# A nanobody against a bacterial DUF3088 protein

The target is a DUF3088 domain-containing protein from bacteria, and the binder is a nanobody (VHH).

Target sequence: MAAKDRLFVLDIDYADPAFAPRRFYCKDSVTVEGLLALFPERAGHIELVRVPWPRPRAAVVEALGEANQNLPALAFAEGGFANDIEAVLAALHTRHGFPERHP

Starting nanobody: QVQLVESGGGLVQTGGSLRLSCAASGRTSSIKGMGWFRQAPGKEREFVSSIRWSDGTTFYANSVKGRFTISRDNAKNTVYLQMNSLKAEDTAVYYCAASPFQVPEYTEERDFYYWGQGTQVTVSS

Backbone model:
């Protein structure tokens, strides 16, 4: 069985102690989860991993290293990753056939 | 969005030299690697050389090692390919490519997302 690419996203609806009691979502994590929801056949080839907001993000550190905790991030099954939104969207397009973001 | 513009192609005799340039513009902070591929008529596009942006590590196809040298100017977001001891088999369209991905080696077509229009290199006897 070939390993899947793994897509790490921030959990929706989290708190940041600096802004208590406010609740937030990550715009970029919502964007990529939206693509997965709208293209479920393509999404079936990706393992979605939802990550709590506070650092350290243990699952992300284990996969990508301590320096690479920004989310969303796509870890490639063969090694390597994308961890800024433009790179993640590019990788979703080229690796999994999602449409490109309109310029 | 990243745009890549190649220059420096042309006609040269065997044993000669050419220097290609590729300037990147747009969201250049997203670039993690840059390099060169080439495609001769009727053949698949093949890797030539690349450079990892984080530390300047270079990669070369075996067919060009010792003859081609890749270098960069970080301030200008530009890579250069110095091609020496040119052979007829180096005749091809040379494409600049750039990657927004963090990968171990920048040697495969799938590692690159942004592509230039290509510049012709013709090596004649």
């Amino acid at each position: 069985m070939a390993a899947k690419d793994r897509l790490f996203v921030l959990d929706i609806d989290y708190a940041d102690p600096a802004f208590a009691p406010r609740r937030f979502y990550c715009k970029d994590s919502v964007t990529v989860e939206g693509l997965l929801a709208l293209f479920p056949e393509r999404a079936g080839h990706i393992e979605l991993v939802r990550v709590p907001w506070p650092r350290p993000r243990a699952a992300v550190v284990e996969a990508l290293g301590e320096a690479n905790q920004n989310l969303p991030a796509l870890a490639f099954a063969e090694g390597g990753f994308a961890n800024d939104i433009e790179a993640v969207l590019a990788a979703l397009h080229t690796r999994h056939g999602f449409p490109e973001r309109h310029p | 969005q990243v745009q890549l513009v190649e220059s420096g192609g042309g006609l040269v005799q065997t044993g000669g030299s050419l220097r290609l340039s590729c300037a990147a513009s747009g969201r250049t902070s997203s670039i993690k690697g840059m390099g060169w591929f080439r495609q001769a008529p009727g053949k698949e596009r093949e890797f030539v050389s690349s450079i990892r942006w984080s530390d300047g590590t270079t990669f070369y196809a075996n067919s060009v090692k010792g003859r081609f040298t890749i270098s960069r100017d970080n301030a200008k977001n530009t890579v250069y390919l110095q091609m020496n001891s040119l052979k007829a088999e180096d005749t091809a369209v040379y494409y600049c490519a750039a990657s927004p991905f963090q990968v171990p080696e920048y040697t495969e077509e799938r590692d690159f997302y942004y592509w230039g229009q290509g510049t012709q290199v013709t090596v004649s006897s």

Residues are numbered sequentially along each chain, not by an antibody scheme. The site on the target combines a helical face bearing A87, A90, A91 and T94 with the strand residues F76 and F81. Around this largely nonpolar surface lie the acidic E78, E86 and E100. The starting nanobody meets it mainly through CDR3, its third binding loop, while R27 of CDR1 forms a salt bridge with target E86.

Nothing here is measured in a laboratory: the structures are predicted, and each outcome is a computed judgement of the interface. Each round mutates the baseline, the best design so far, and mutations carry forward only when they improve on it.

## CDR3 against the helix and strand

Round 1 combines F101T/Y114R in CDR3. The binder's F101 lies against target F76, A87, A90 and A91, and its Y114 hydrogen-bonds to target E86. The variant is predicted to bind far more weakly, and it cannot be placed reliably on the target. Loss of a large nonpolar side chain is a plausible cause, but the two mutations cannot be judged separately.

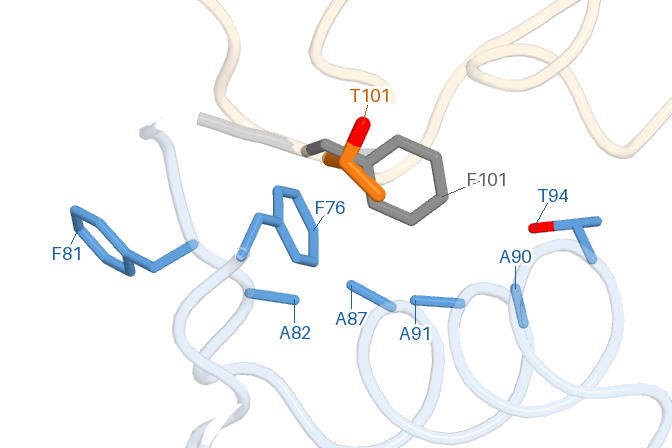
F101T among target F76, F81, A82, A87, A90, A91 and T94, with the old side chain gray, the new one orange and target residues blue. Only one of the repeated predictions is pictured each time, with dashes for its possible hydrogen bonds; the description keeps to bonds found in a majority of the models.

Round 2 makes Q102G, at a CDR3 residue that rests on target F81 and shares a backbone-to-backbone hydrogen bond with it. The modelled interaction gets weaker. Glycine keeps the hydrogen bond but loses the packing, and other contacts shift, with binder V103 leaving target F76. A side chain here probably helps by covering the F81 ring and steadying the loop.

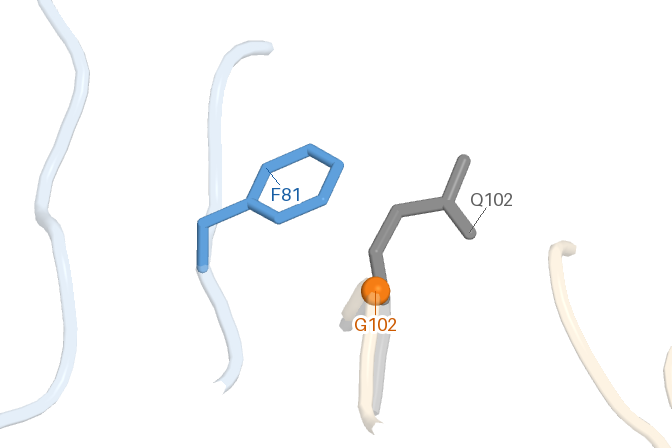
Q102G beside target F81.

In round 3 the mutation is P100I, replacing a CDR3 proline that touches target A87. Predicted binding is essentially unchanged, so the starting design remains the baseline. Isoleucine reaches target E86 as well as A87, while binder Y113 loses its hydrogen bond to target E100. The gain and loss may offset each other.

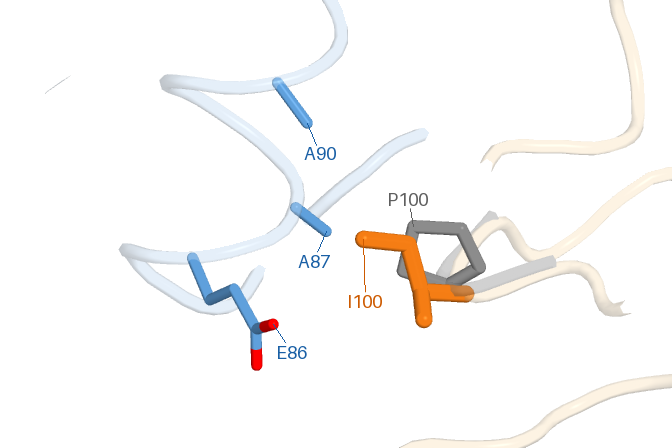
P100I near target E86, A87 and A90.

Round 4 tests P100I/F101Y, changing both the proline on target A87 and the phenylalanine on target F76, A87, A90 and A91. The pair outperforms the starting design in silico and becomes the baseline. I100 stays on A87, while Y101 contacts F76, A82, A87 and A91. Since P100I alone is neutral, the tyrosine probably supplies the gain, either by itself or in concert with the isoleucine.

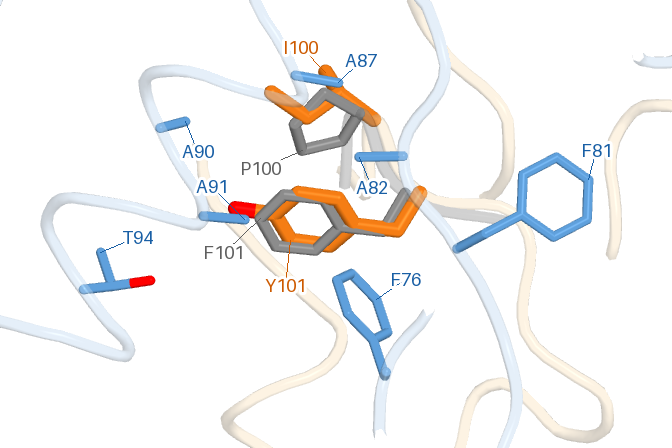
P100I/F101Y with target F76, F81, A82, A87, A90, A91 and T94.

Round 5 introduces Y101A, removing the ring that now meets target F76, A82, A87 and A91. This is predicted to be highly damaging. Alanine retains only the F76 contact, and new contacts nearby, including binder P104 on target G79, do not compensate. The target's alanines project very little, so the binder probably has to supply the bulk that fills the space above them.

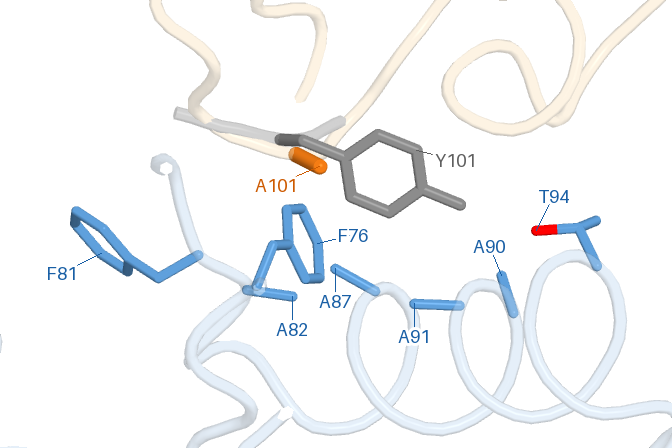
Y101A facing target F76, F81, A82, A87, A90, A91 and T94.

## The acidic rim

Round 6 moves to CDR1 with S30G, where the serine only grazes target E86. The mutation is predicted to be tolerated, with no gain, and is not kept. Glycine makes no lasting contact with the target, which suggests that this peripheral position contributes little.

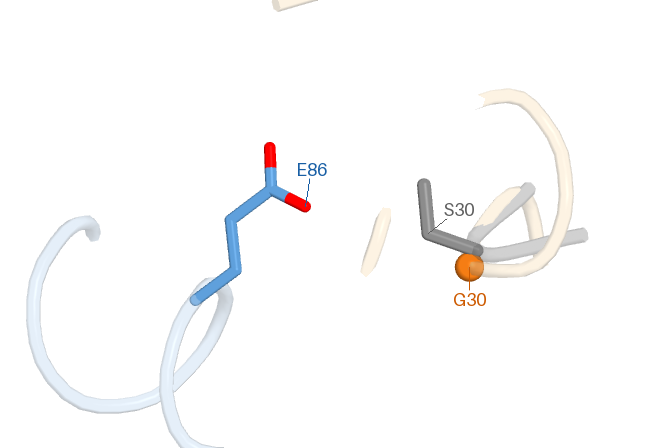
S30G near target E86.

The mutation in round 7 is R110S. This CDR3 arginine lies against target E78 and forms a salt bridge with it. The variant underperforms the baseline in silico. Serine, short and uncharged, has no steady partner on the target, so the likely cost is the loss of arginine's reach and its pairing with the carboxylate.

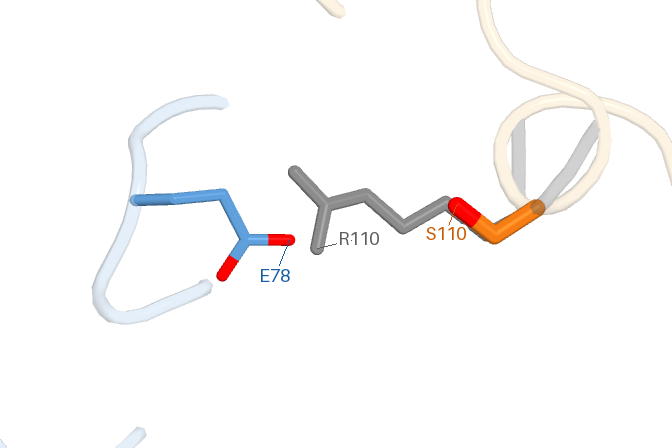
R110S opposite target E78.

## Around target F81, F76 and T94

Round 8 makes Q102Y, replacing the glutamine that lies on target F81 and bonds to its backbone. The variant is predicted to bind more tightly, and the baseline becomes P100I/F101Y/Q102Y. Tyrosine keeps both interactions with F81, plausibly offering a better surface for an aromatic neighbour. The loop also resettles: binder I100 and Y101 gain contact with target A90, and Y101 leaves target A87 and hydrogen-bonds to T94. The benefit may come partly from these shifts.

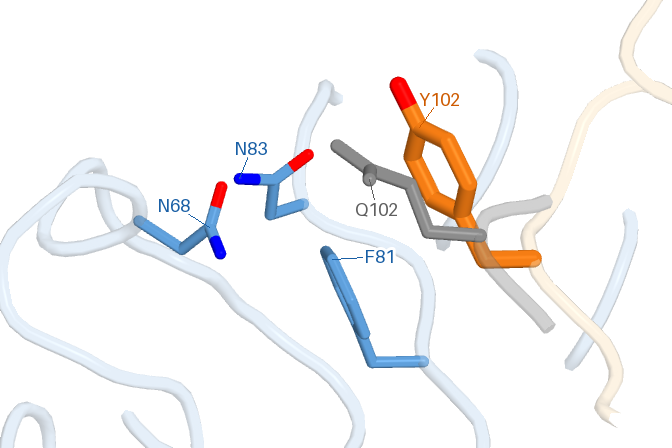
Q102Y with target N68, F81 and N83.

Round 9 brings together Y101H/Y114F. Binder Y101 touches target F76, A82, A90 and A91 and bonds to T94, while binder Y114 bonds to target E86. The modelled interaction gets much weaker. Histidine contacts F76, A87 and A91 and bonds to the A87 backbone, whereas phenylalanine, lacking a hydroxyl, only brushes E86. A smaller, more polar ring on the nonpolar patch could be responsible, as could the lost E86 bond, or both.

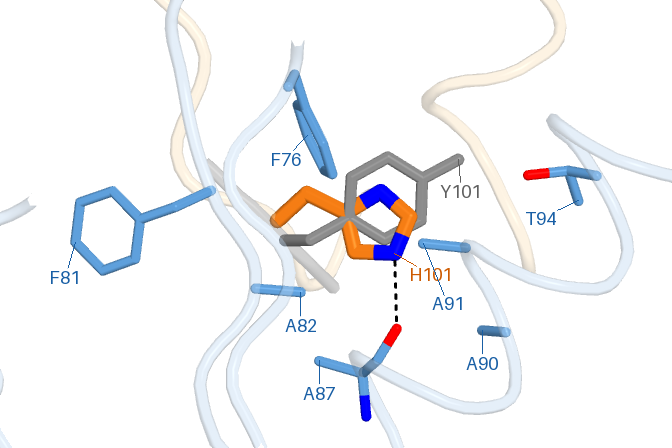
Y101H among target F76, F81, A82, A87, A90, A91 and T94.

Round 10 tests R110K. In this baseline the arginine pairs with target E78, bonds through its backbone to target T94, and lies against both T94 and the similarly charged R95. Predicted binding is weaker with lysine. The salt bridge survives, but the hydrogen bond and packing disappear while the charge stays near R95. Binder I100 and Y101 also leave target A90, and Y101 loses its T94 bond. Positive charge alone seems insufficient, and arginine's longer side chain and flat guanidinium group probably matter too.

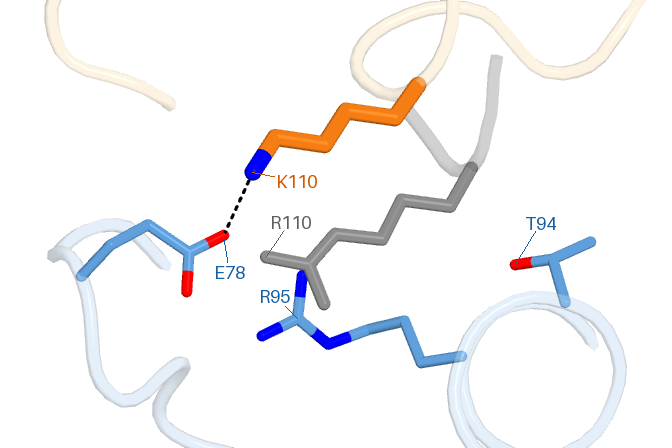
R110K with target E78, T94 and R95.

In round 11, Y102A trims the tyrosine on target F81 to a methyl group. The variant underperforms in silico. Alanine still touches F81 and keeps the backbone bond, but the contacts with target A90 and T94 gained in round 8 are lost. The aromatic ring may therefore help to position the preceding binder residues on the helix.

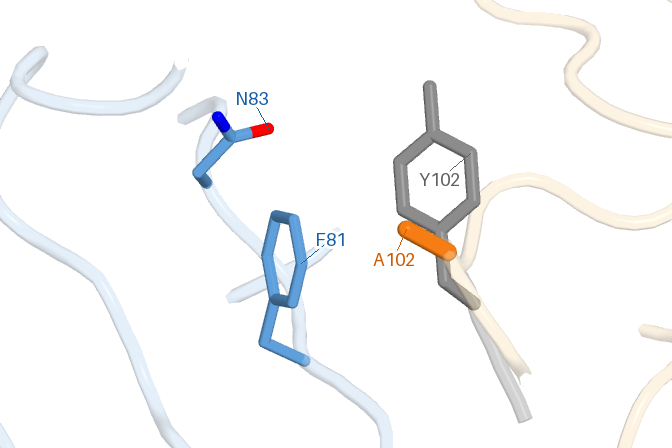
Y102A beside target F81 and N83.

Round 12 replaces the same tyrosine on target F81 with a branched aliphatic residue, Y102L. This variant is predicted to bind much more weakly than the baseline. Leucine keeps and loses the same contacts as alanine, so the contacts do not explain its larger penalty. Hydrophobicity alone appears inadequate here, and a branched shape may fit less easily than a flat ring.

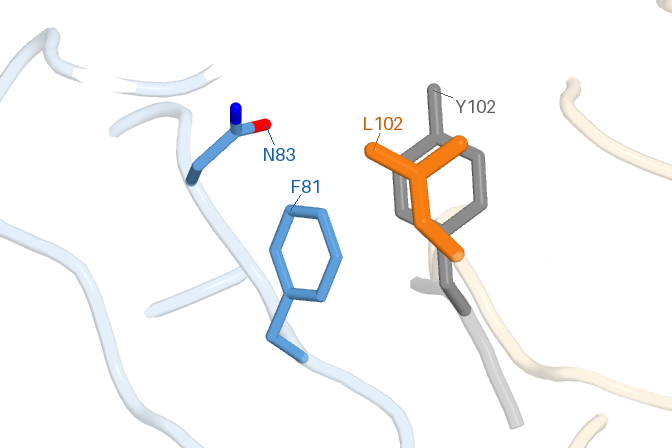
Y102L beside target F81 and N83.

## The edge at target H93 and E100

Round 13 makes Y113I, late in CDR3. The tyrosine lies against target A90, H93 and E100 and hydrogen-bonds to E100. The mutation is predicted to be severely damaging. Isoleucine scarcely reaches A90, and binder I100 and Y101 lose their own contacts with that residue. A shorter, β-branched side chain probably cannot span this edge, and it has no hydrogen-bond donor for the glutamate.

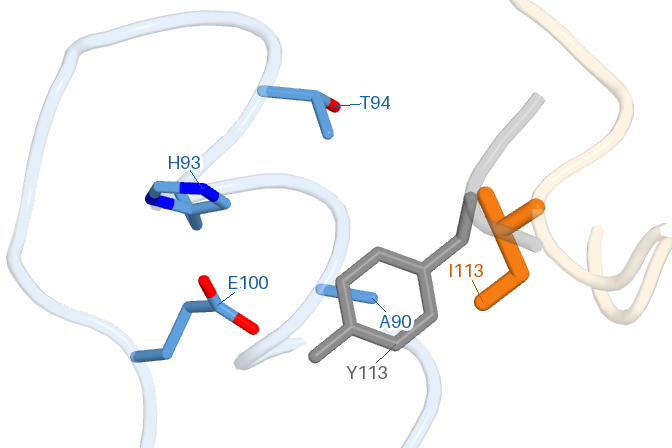
Y113I with target A90, H93, T94 and E100.

Round 14 tries Y113K at the same tyrosine, which bridges target A90, H93 and E100. The modelled interaction weakens sharply. Lysine touches A90 but forms no salt bridge with E100, and binder I100 and Y101 again leave A90. Taken with isoleucine, this suggests that the site favors a rigid ring with a polar tip, which a complementary charge does not replace.

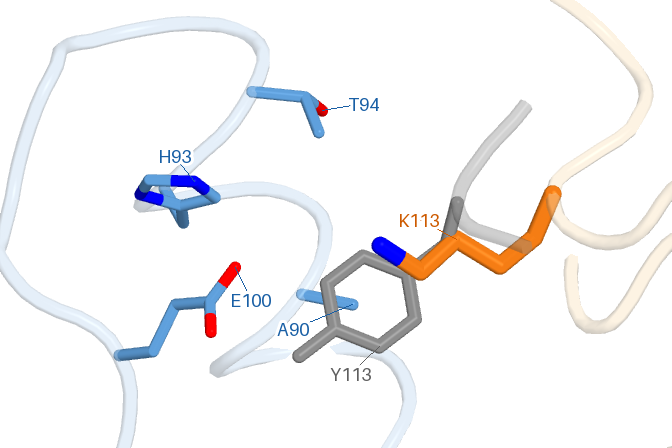
Y113K with target A90, H93, T94 and E100.

## Along the helix from target E86 to T94

In round 15, Y101F removes the hydroxyl from the ring that contacts target F76, A82, A90 and A91 and bonds to T94. The variant is predicted to bind more weakly. Phenylalanine exchanges A82 for A87 and cannot make the T94 bond, while binder I100, R110 and Y113 each lose some packing. Between these two rings the hydroxyl helps, though it may act through the way the residue sits rather than through the bond itself.

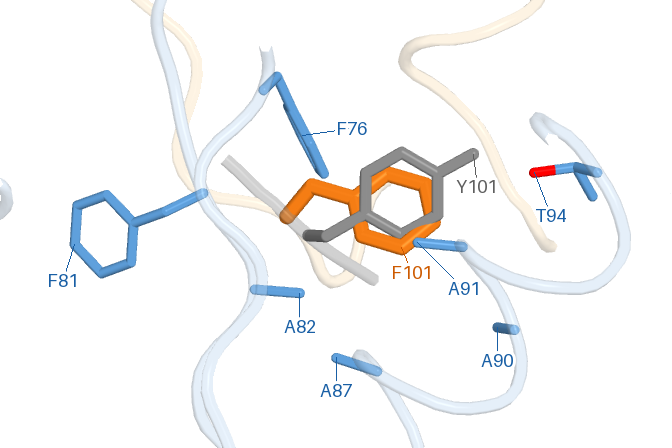
Y101F facing target F76, F81, A82, A87, A90, A91 and T94.

Round 16 exchanges isomers with I100L, at a residue lying on target E86, A87 and A90. Computed binding stays about level, and isoleucine remains in the baseline. Leucine keeps E86 and A87 but not A90, while binder Y101 gains hydrogen bonds to the backbone of target A90 and A91. As in round 3, position 100 seems to accept different nonpolar shapes.

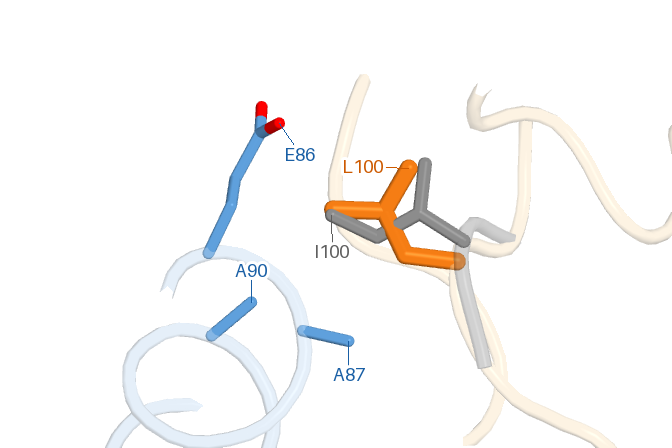
I100L near target E86, A87 and A90.

Round 17 combines I100R/R110D. The isoleucine covers target E86, A87 and A90, and the arginine engages target E78, T94 and R95. In silico the variant underperforms by a wide margin, and no dependable binding geometry emerges. Aspartate might repel E78, and arginine at position 100 might bury a charge against the alanines, but neither effect is isolated.

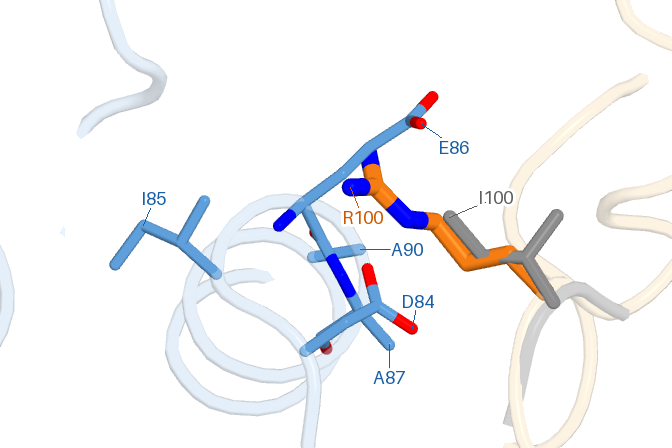
I100R, laid onto the baseline's pose, with target D84, I85, E86, A87 and A90.

Round 18 introduces Y101M in place of the tyrosine that meets target F76, A82, A90 and A91 and bonds to T94. The modelled interaction gets stronger, and methionine enters the baseline. It contacts F76, A90 and A91 without the T94 bond, so neither that bond nor an aromatic ring is required. The contacts alone do not explain the gain. A long, flexible, nonpolar chain may follow this surface more closely than either tyrosine or phenylalanine, while supplying the bulk that alanine lacks.

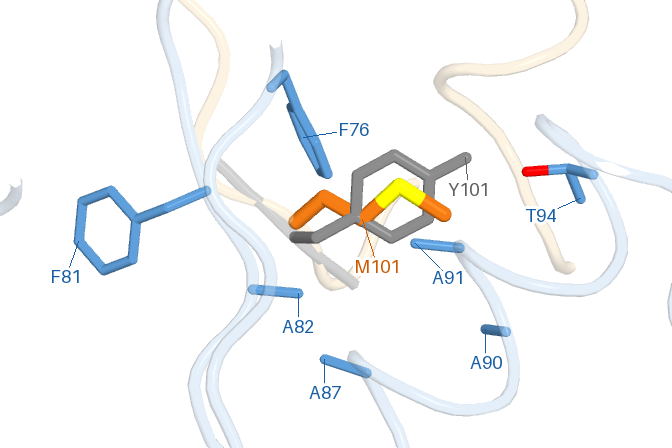
Y101M among target F76, F81, A82, A87, A90, A91 and T94.

Round 19 makes Y114A, at the tyrosine that hydrogen-bonds to target E86. The mutation is predicted to be damaging. Alanine has no persistent target contact, binder I100 leaves target A90, and binder Y113 loses its hold on target E100. Y114 probably both contributes its own bond and supports its neighbours.

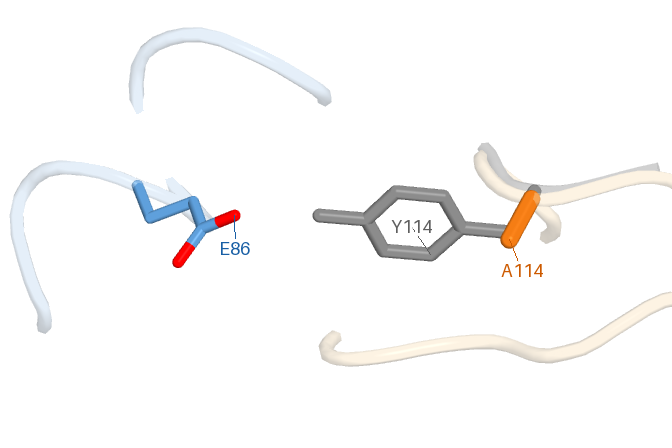
Y114A opposite target E86.

## The interface as a whole

The best design carries P100I/F101M/Q102Y relative to the start. It is predicted to bind far more tightly than the starting nanobody, and its interface is modelled with confidence.

Final nanobody: QVQLVESGGGLVQTGGSLRLSCAASGRTSSIKGMGWFRQAPGKEREFVSSIRWSDGTTFYANSVKGRFTISRDNAKNTVYLQMNSLKAEDTAVYYCAASIMYVPEYTEERDFYYWGQGTQVTVSS

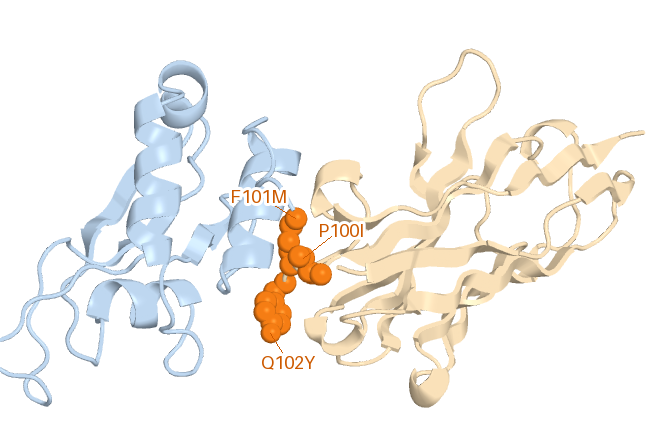
The final complex, with the target pale blue, the binder pale orange and the side chains of P100I/F101M/Q102Y as orange spheres.

The predictions favor a CDR3 that covers the target's nonpolar centre and reaches its acidic rim, with binder positions 101, 102, 110, 113 and 114 carrying the interface. Position 101 does best with a sizeable, mostly nonpolar side chain against target F76, A90 and A91, with methionine ahead of tyrosine and tyrosine ahead of phenylalanine. Position 102 pairs its backbone with target F81 and favors tyrosine against that ring. At the rim, the preferred residues are arginine at 110 for target E78 and T94, tyrosine at 113 for target H93 and E100, and tyrosine at 114 for target E86. Binder position 100 accepts several nonpolar residues, and position 30 tolerates glycine.

The same predictions argue against alanine at 101 or 114, glycine, alanine and especially leucine at 102, serine or lysine at 110, and isoleucine or lysine at 113. Threonine or histidine at 101, arginine at 100, aspartate at 110, and arginine or phenylalanine at 114 also warrant caution, although each appears only in a double mutant. On this surface, matching charge or hydrophobicity appears to help most when the side chain also has a suitable reach and shape.